The target was a YlxP-like protein from Listeria kieliensis, and the chain shown may be only one domain of it.

Target sequence: MIIRAVAAEWIIHDAMNLKEKRSVLKRVLTRTRQKYNVSIAETAFKEKWQRTEVSFAVVSDTRVQCEKETEQVLSFLDSFPEWERIKTEADWV

The site was mixed in character. Ile11, Arg51, Glu84 and Ile86 lay in strands and Glu20 in a helix, while loops supplied His13, Asp14, Ala15, Met16, Glu47, Lys48, Trp49, Gln50 and Pro81. Greasy patches therefore sat beside both acidic and basic residues. The binder was a nanobody, which met this surface with its three variable loops, CDR1 to CDR3. Residues are numbered sequentially along each chain, not by an antibody scheme.

Starting binder: QVQLVETGGGLVQAGGSLRLSCAASGRTSNIISMAWFRQAPGTEREFVALILLQRDAFYADSVKGRFVISRDNDKNMAYLQMNSLKSEDTAIYYCGARARGSRSYYRFTRNADYWGQGTQVTVSS

Predicted starting complex, target first:
């Protein structure tokens, strides 16, 4: 059992309140869960309008497969124009 | 329509400090983020620092620990305190601003809706 955990910080460009931030997050997280078999959630900065930390975990039987799926999930997350990734931390669990 | 004007550039010796200011005027109520970029001759413009409405700040690795971005939302000002300056910090420094409702889907670490004219910073050895 191999698990890769990723925490990434994002700037949500146009959010001026928590409602606008949560609208972006809900759409991004929902679409990610629909496309990928990952556990994903906001893990920090829940009270900030334009800042968030989104973390996810990938499980597989090999490190190569975990890294491949991690890159696919990050690329998908990066495709949303409402936000920009500014920091990424990844570790083996 | 937002106009940005940078001030505070000049000549400084290596190891010295300089403080840049960016004044925003016009329809400033829509400004949500402000940033500093720089461009040395023969290079591409590079990101230096950005600051969000709630004042969280982010920095390029090359300036982290030496530069501090800040903003005064009441005065529509952004500032860049530059400490421990090095010759590689020599560049034209540009203020950038992102306005709410921009649909130019771009990374704010690469572009902005409004730009100042720039201020020259020269670090002598």
């Amino acid at each position: 059992m191999i698990i890769r955990a990723v925490a990434a910080e994002w700037i949500i460009h146009d959010a001026m309140n928590l409602k606008e931030k949560r609208s972006v997050l809900k759409r991004v997280l929902t679409r990610t869960r629909q496309k990928y078999n990952v556990s994903i959630a906001e893990t920090a900065f829940k009270e900030k309008w334009q800042r968030t930390e989104v973390s996810f975990a990938v499980v597989s039987d090999t490190r190569v497969q975990c890294e491949k799926e991690t890159e696919q999930v990050l690329s998908f997350l990066d495709s949303f124009p409402e936000w920009e990734r500014i920091k990424t931390e990844a570790d083996w669990v | 329509q937002v106009q940005l004007v940078e001030t505070g550039g000049g000549l400084v010796q290596a190891g010295g400090s300089l403080r840049l200011s960016c004044a925003a005027s016009g329809r400033t109520s829509n400004i949500i983020s402000m940033a500093w970029f720089r461009q040395a001759p023969g290079t591409e413009r590079e990101f230096v620092a950005l600051i969000l409405l709630q004042r969280d700040a982010f920095y390029a690795d090359s300036v982290k620990g030496r530069f501090v971005i800040s903003r005064d939302n009441d005065k529509n000002m952004a500032y860049l305190q530059m400490n421990s300056l090095k010759s590689e910090d020599t560049a034209i420094y540009y203020c950038g601003a992102r306005a709410r409702g921009s649909r130019s889907y771009y990374r704010f670490t690469r572009n902005a809706d409004y730009w100042g004219q720039g201020t020259q910073v020269t670090v002598s050895s």

Structures and outcomes alike were computed, not measured: each change in binding reflects how favorably a structure prediction model rated that variant's interface. Every design was built on the incumbent, meaning the best design so far.

The first design carried Asp56 to Leu in CDR2 and Arg98 to Lys in CDR3. Once both were in the sequence, predicted affinity was far lower, and the incumbent stayed. Asp56 had formed salt bridges with the target's Lys48 and Arg51; Leu56 only touched Arg51. Lys98 still met His13 but lost the salt bridge to Asp14. Lost charge pairing probably hurt, though the two mutations were not separated.

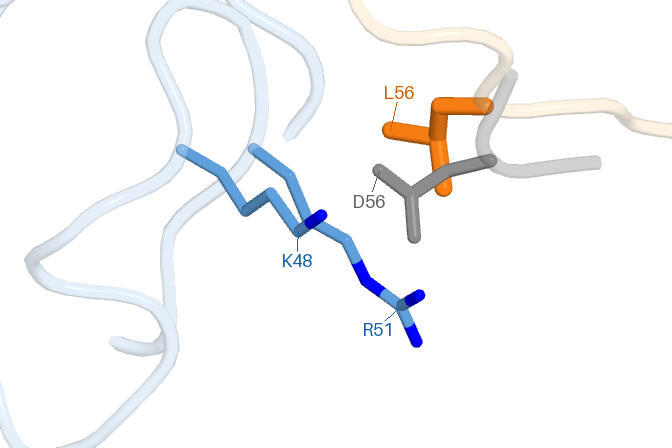
Asp56 to Leu, with the old side chain gray, the new one orange and the target's Lys48 and Arg51 blue. The close-ups each come from a single predicted structure, whose polar contacts are dashed; the description keeps to bonds found in a majority of the models.

Next came Leu52 to Asn in CDR2 with Thr109 to Leu in CDR3. Taken as a pair, they were predicted to bind the target far less tightly than the incumbent, so neither was kept. Asn52 kept Gln50 but lost Ile11, while Leu109 gave up a side-chain hydrogen bond to Glu84 and gained contact with Ile86. A polar residue at 52 probably suited greasy Ile11 poorly.

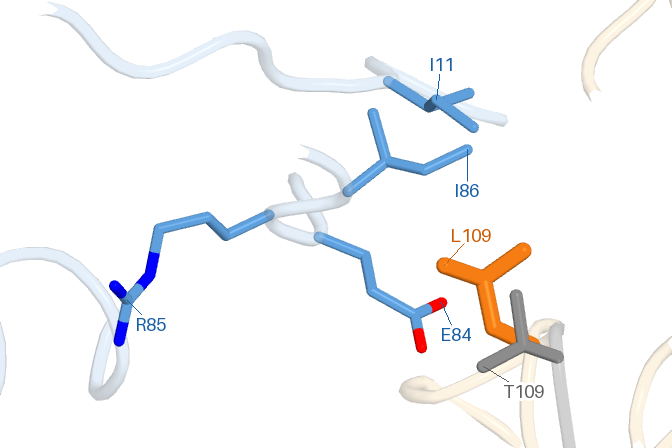
Thr109 to Leu, near the target's Ile11, Glu84, Arg85 and Ile86.

Another design combined Ile32 to Thr in CDR1 with Phe58 to Ser in CDR2. As a result, predicted affinity held at about the same level, and the incumbent stayed. Ile32 had rested against Asp14 and Met16. Thr32 kept Met16 and gained hydrogen bonds, from its side chain to the backbone of His13 and from its own backbone to Gln50. Ser58 lost nearly all of Phe58's contact with Ile11, Arg51 and Ile86. The two effects may have offset each other.

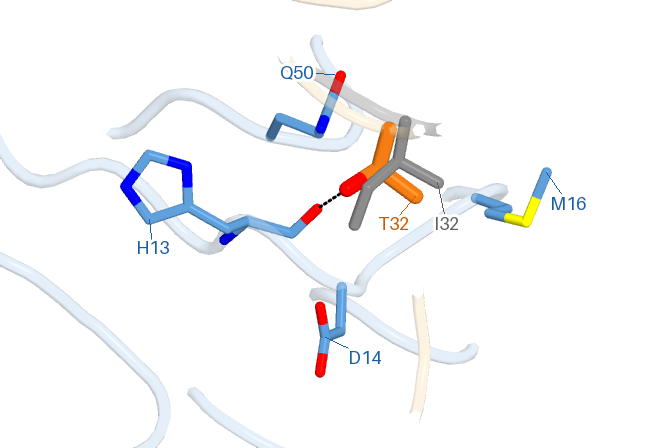
Ile32 to Thr in the design with Phe58 to Ser, near the target's His13, Asp14, Met16 and Gln50.

Ile32 to Thr was then tried with Tyr105 to Asn in CDR3. Status of the pair: predicted affinity improved over the incumbent, and both mutations were carried forward. Thr32 made the same new hydrogen bonds as before. Asn105 largely gave up Tyr105's contact with Pro81, at the edge of the site. The polar contacts of Thr32 may have helped, but the pair does not show which mutation mattered.

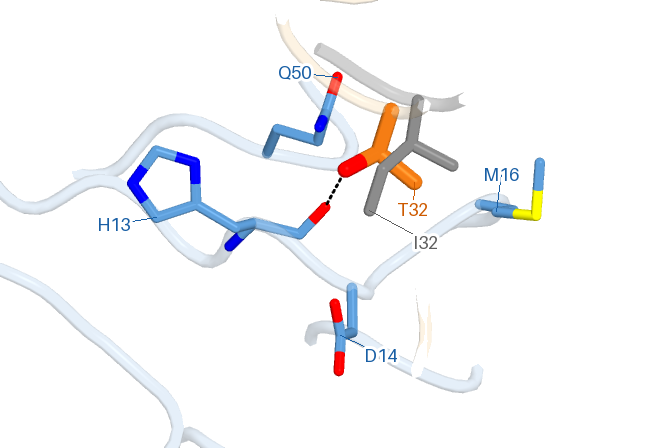
Ile32 to Thr in the design with Tyr105 to Asn, near the target's His13, Asp14, Met16 and Gln50.

The following design held Ser33 to Leu in CDR1 and Asp56 to Tyr in CDR2. This variant's predicted affinity decreased relative to the incumbent, which stayed. Ser33 had hydrogen-bonded to His13, and Leu33 made no lasting contact. Tyr56 lost both salt bridges and only grazed Arg51. An uncharged ring probably could not replace an acid beside two basic residues.

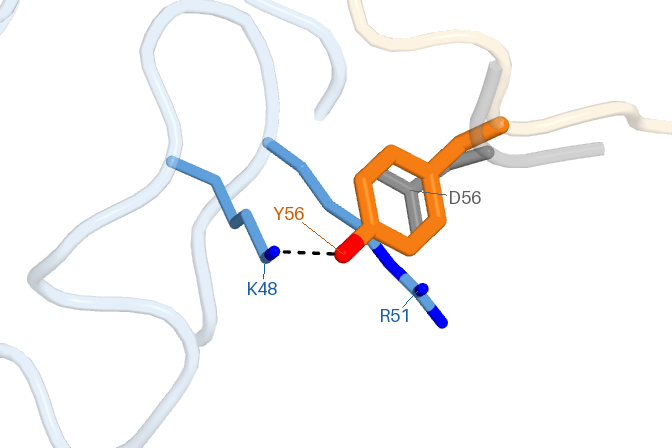
Asp56 to Tyr, near the target's Lys48 and Arg51.

Two neighbors in CDR3 changed next: Arg107 to Asp and Phe108 to Ile. Once both were in the sequence, affinity was predicted to be higher, and both were carried forward. Arg107 had formed a salt bridge with Glu84 and a hydrogen bond to the backbone of Arg85; Asp107 instead placed a like charge near Glu84. Ile108 kept His13 and its backbone hydrogen bond to Glu84, and added contact with Ile11. That greasy contact may have helped, but the contacts do not fully explain the gain.

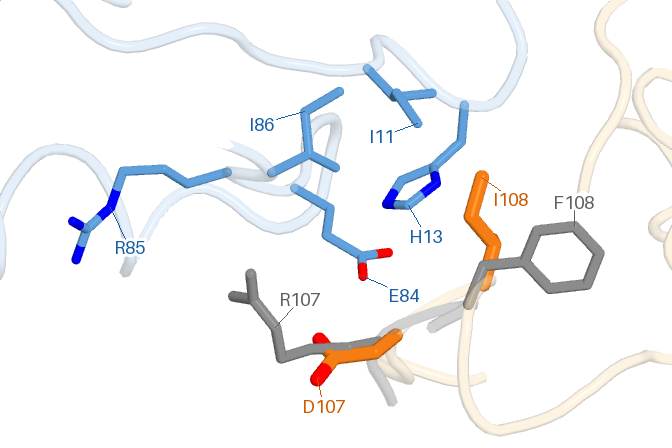
Arg107 to Asp and Phe108 to Ile, near the target's Ile11, His13, Glu84, Arg85 and Ile86.

Phe58 to Met in CDR2 was paired with Arg100 to Leu in CDR3. Taken together, they were predicted to bind the target less tightly than the incumbent, which stayed. Met58 kept Ile11 and Ile86 but lost Arg51. Leu100 still touched Asp14 and Met16 but had no charge to offer Glu20, ending a salt bridge. That loss is a plausible cause, though not an isolated one.

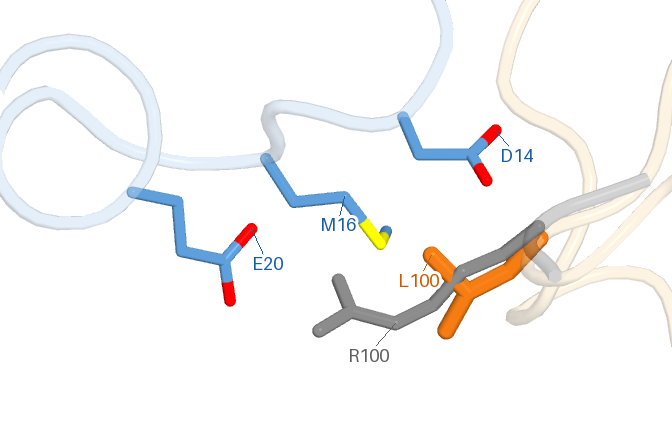
Arg100 to Leu, near the target's Asp14, Met16 and Glu20.

Leu52 to Phe and Phe58 to Arg, both in CDR2, formed the next design. As a result, predicted affinity decreased sharply, and the incumbent stayed. Phe52 kept Ile11 and Gln50 and added Arg51. Arg58 kept only Ile86, and Asp56 lost its salt bridge with Lys48. A second positive charge near Arg51 was probably unwelcome.

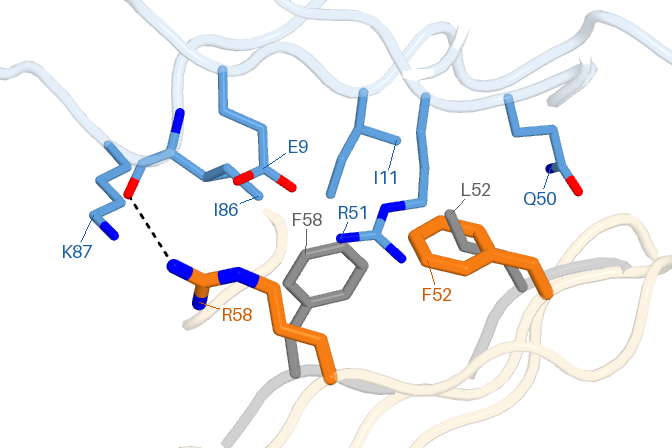
Leu52 to Phe and Phe58 to Arg, near the target's Glu9, Ile11, Gln50, Arg51, Ile86 and Lys87.

Position 52 changed again, Leu52 to Tyr, alongside Ala99 to Tyr in CDR3. Status of the pair: predicted affinity was greatly diminished versus the incumbent, and neither was kept. Tyr52 still met Ile11 and Gln50, and Tyr99, like Ala99, only brushed Asp14. These direct contacts do not explain so large a loss. The added bulk may have disturbed its surroundings, since Phe58 lost Arg51 and Ile108 lost His13.

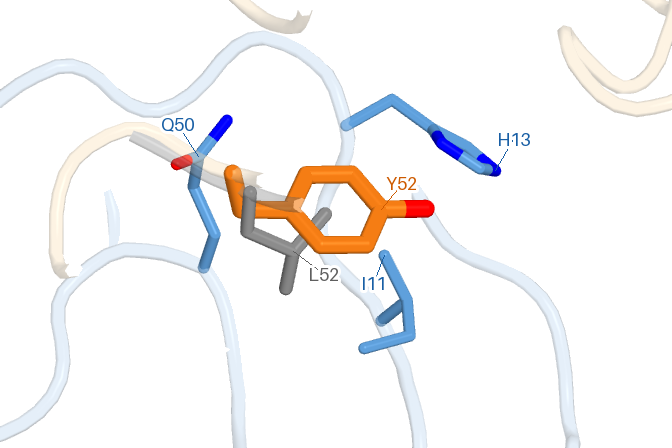
Leu52 to Tyr, near the target's Ile11, His13 and Gln50.

Phe58 to Val in CDR2 was joined by Ile108 to His in CDR3. This variant's predicted affinity was reduced relative to the incumbent, which stayed. Val58 only skimmed Ile11 and Ile86. His108 gained a hydrogen bond to His13 but lost Ile11. Both mutations trimmed greasy contact, which probably cost more than the new hydrogen bond returned.

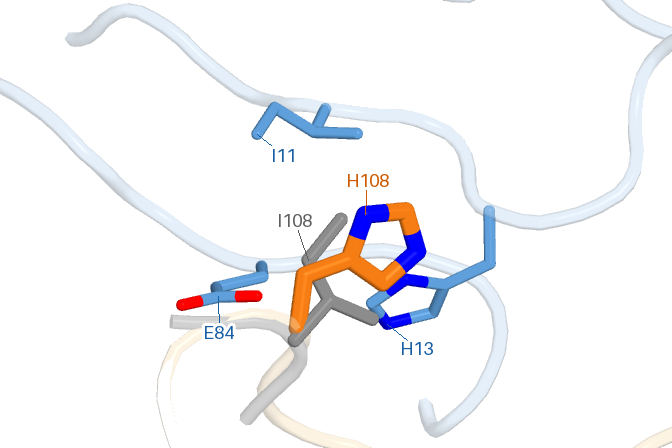
Ile108 to His, near the target's Ile11, His13 and Glu84.

Leu52 to Ile in CDR2 was tested with Asp107 to Ser in CDR3. Once both were in the sequence, affinity was predicted to be essentially unchanged, and the incumbent stayed. Ile52 kept Gln50 but not the modelled contact with Ile11. Ser107 replaced a like charge near Glu84 with a hydrogen bond to it. Ile52 was at least still greasy and similar in size to Leu, which may be why the swap was tolerated.

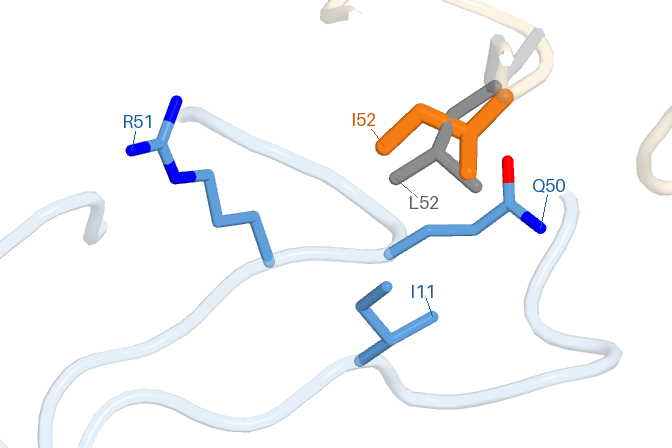
Leu52 to Ile, near the target's Ile11, Gln50 and Arg51.

Leu52 to Ala and Gln54 to Asn, both in CDR2, came next. Taken together, they were predicted to bind the target far less tightly than the incumbent, which stayed. Leu52 had met Ile11 and Gln50, and Gln54 had met Lys48 and Trp49 while hydrogen-bonding to the backbone of Trp49. The model placed the variant too uncertainly for its new contacts to be read. Both replacements were shorter, so lost reach is a reasonable suspicion.

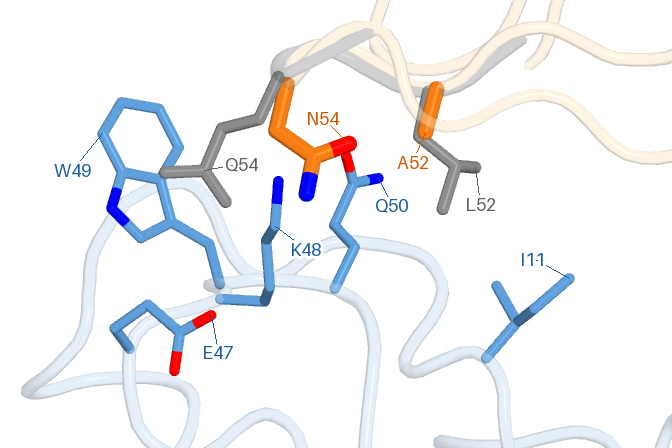
Leu52 to Ala and Gln54 to Asn, laid onto the earlier design's pose, near the target's Ile11, Glu47, Lys48, Trp49 and Gln50.

Leu53 to Phe in CDR2 was combined with Asp107 to Ile in CDR3. As a result, predicted affinity held at about the same level, and the incumbent stayed. Phe53 kept Met16, Trp49 and its backbone hydrogen bond to Gln50. Ile107 still touched Glu84, without the like charge. One large greasy side chain for another probably changed little at 53.

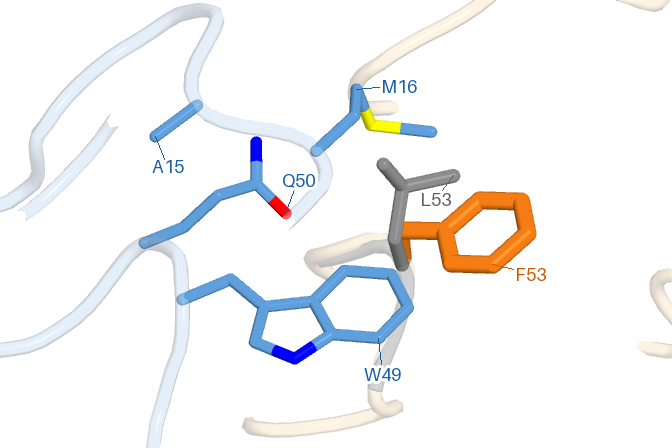
Leu53 to Phe, near the target's Ala15, Met16, Trp49 and Gln50.

Two CDR3 mutations followed, Asn105 to Asp and Asp107 to Lys. Status of the pair: predicted affinity improved over the incumbent, and both were carried forward. Asp105, like Asn105, barely reached Pro81. Lys107 kept touching Glu84 but replaced a like charge with an opposite one, a likely though unisolated source of the gain.

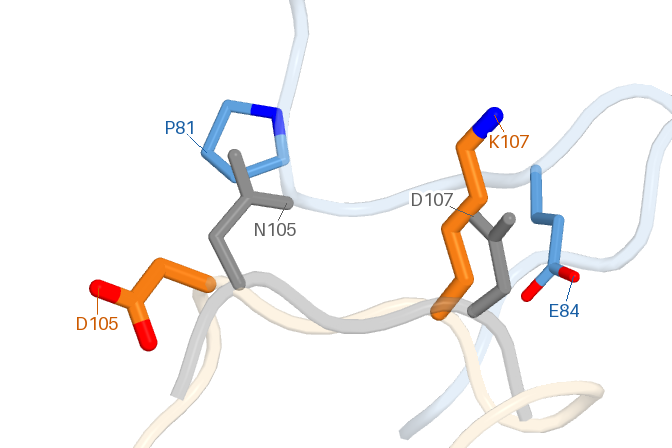
Asn105 to Asp and Asp107 to Lys, near the target's Pro81 and Glu84.

Phe58 to Ser in CDR2 returned, now with Thr109 to Gly in CDR3. This variant's predicted affinity fell far below the incumbent's, and the incumbent stayed. Ser58 again only grazed Ile11 and Ile86. Gly109 lost every steady contact with Glu84, including hydrogen bonds from both side chain and backbone. Having no side chain, Gly could not replace the first of these.

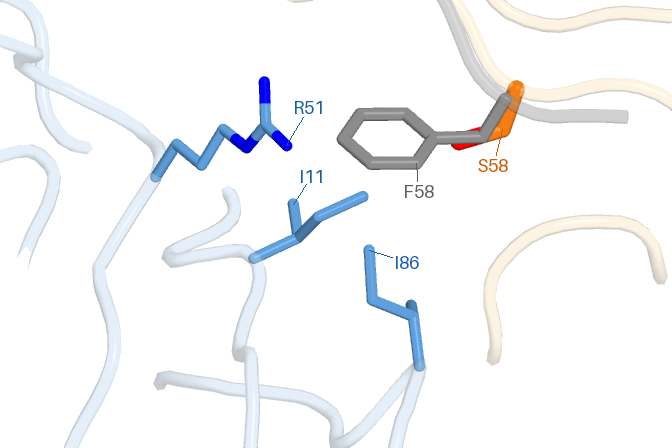
Phe58 to Ser, near the target's Ile11, Arg51 and Ile86.

Phe58 to Tyr in CDR2 was tried with Ser104 to Ala in CDR3. Once both were in the sequence, affinity was predicted to be about unchanged, and the incumbent stayed. Tyr58 kept Ile11 and Ile86 and gained hydrogen bonds to Glu9 and Arg51, while Ala104 settled against Pro81. Tyr preserved the aromatic ring, which probably made it an easy substitute.

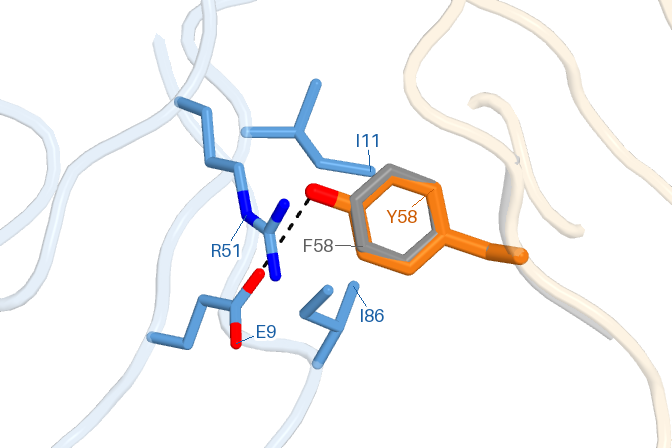
Phe58 to Tyr, near the target's Glu9, Ile11, Arg51 and Ile86.

Leu52 to Asn in CDR2 and Ile108 to His in CDR3 were then brought together. Taken as a pair, they were predicted to bind the target far less tightly than the incumbent, which stayed. Asn52 again lost Ile11, and so did His108, despite its hydrogen bond to His13. Two polar residues facing the same greasy one probably explain much of the loss.

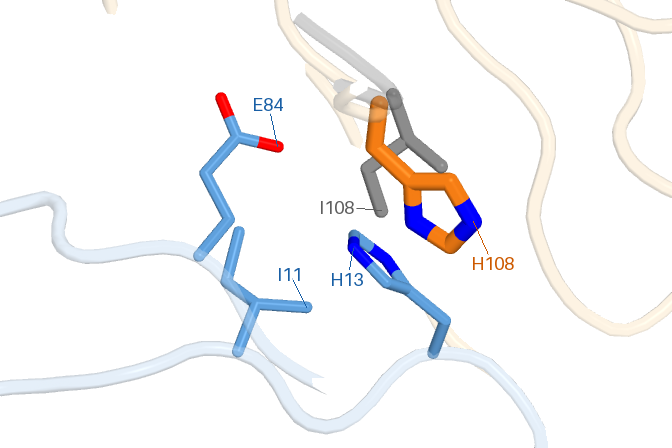
Ile108 to His in the design with Leu52 to Asn, near the target's Ile11, His13 and Glu84.

The best design overall was therefore the one carrying Ile32 to Thr, Tyr105 to Asp, Arg107 to Lys and Phe108 to Ile, with a predicted affinity far above that of the starting binder.

Final binder: QVQLVETGGGLVQAGGSLRLSCAASGRTSNITSMAWFRQAPGTEREFVALILLQRDAFYADSVKGRFVISRDNDKNMAYLQMNSLKSEDTAIYYCGARARGSRSDYKITRNADYWGQGTQVTVSS

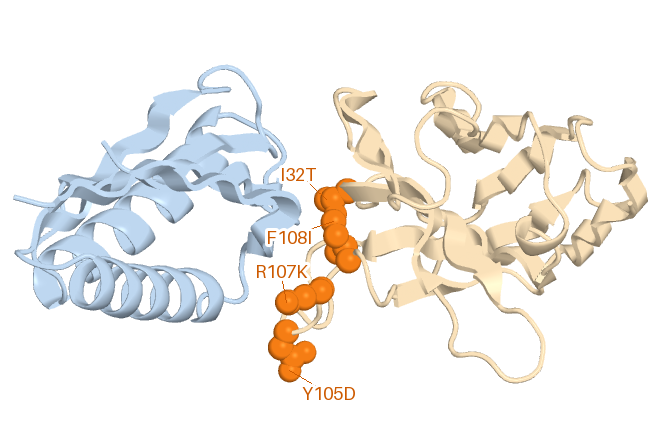
The whole final complex, with the target pale blue, the binder pale orange and the side chains that differ from the start shown as orange spheres.

For this target, the predictions favored a greasy center flanked by matched charges. Position 52 looked the most demanding: Leu was best kept and Ile was tolerated, whereas Asn, Ala, Phe and Tyr all appeared in pairs that lost badly. Ile108 suited Ile11 and His13, and His there featured only in losing pairs. At 58 an aromatic was the safest choice, with Tyr matching Phe; Ser was tolerated once, beside Thr32, but not with Gly109.

Around that center, the predictions favored an acid at 56 for Lys48 and Arg51, and Arg at 98 and 100 for Asp14 and Glu20. Thr109 was worth keeping for Glu84, and Gln54 for Lys48 and Trp49. Thr32 offered useful polar contacts with His13 and Asp14. Position 53 accepted Leu or Phe, and 107 was forgiving, with Lys in the best design. Position 105 hardly touched the target once Tyr was gone. The patterns to avoid were polar, very small or bulky aromatic residues at 52, and the loss of charge at 56 or 100. Because mutations always came in pairs, these remain leanings, not proofs.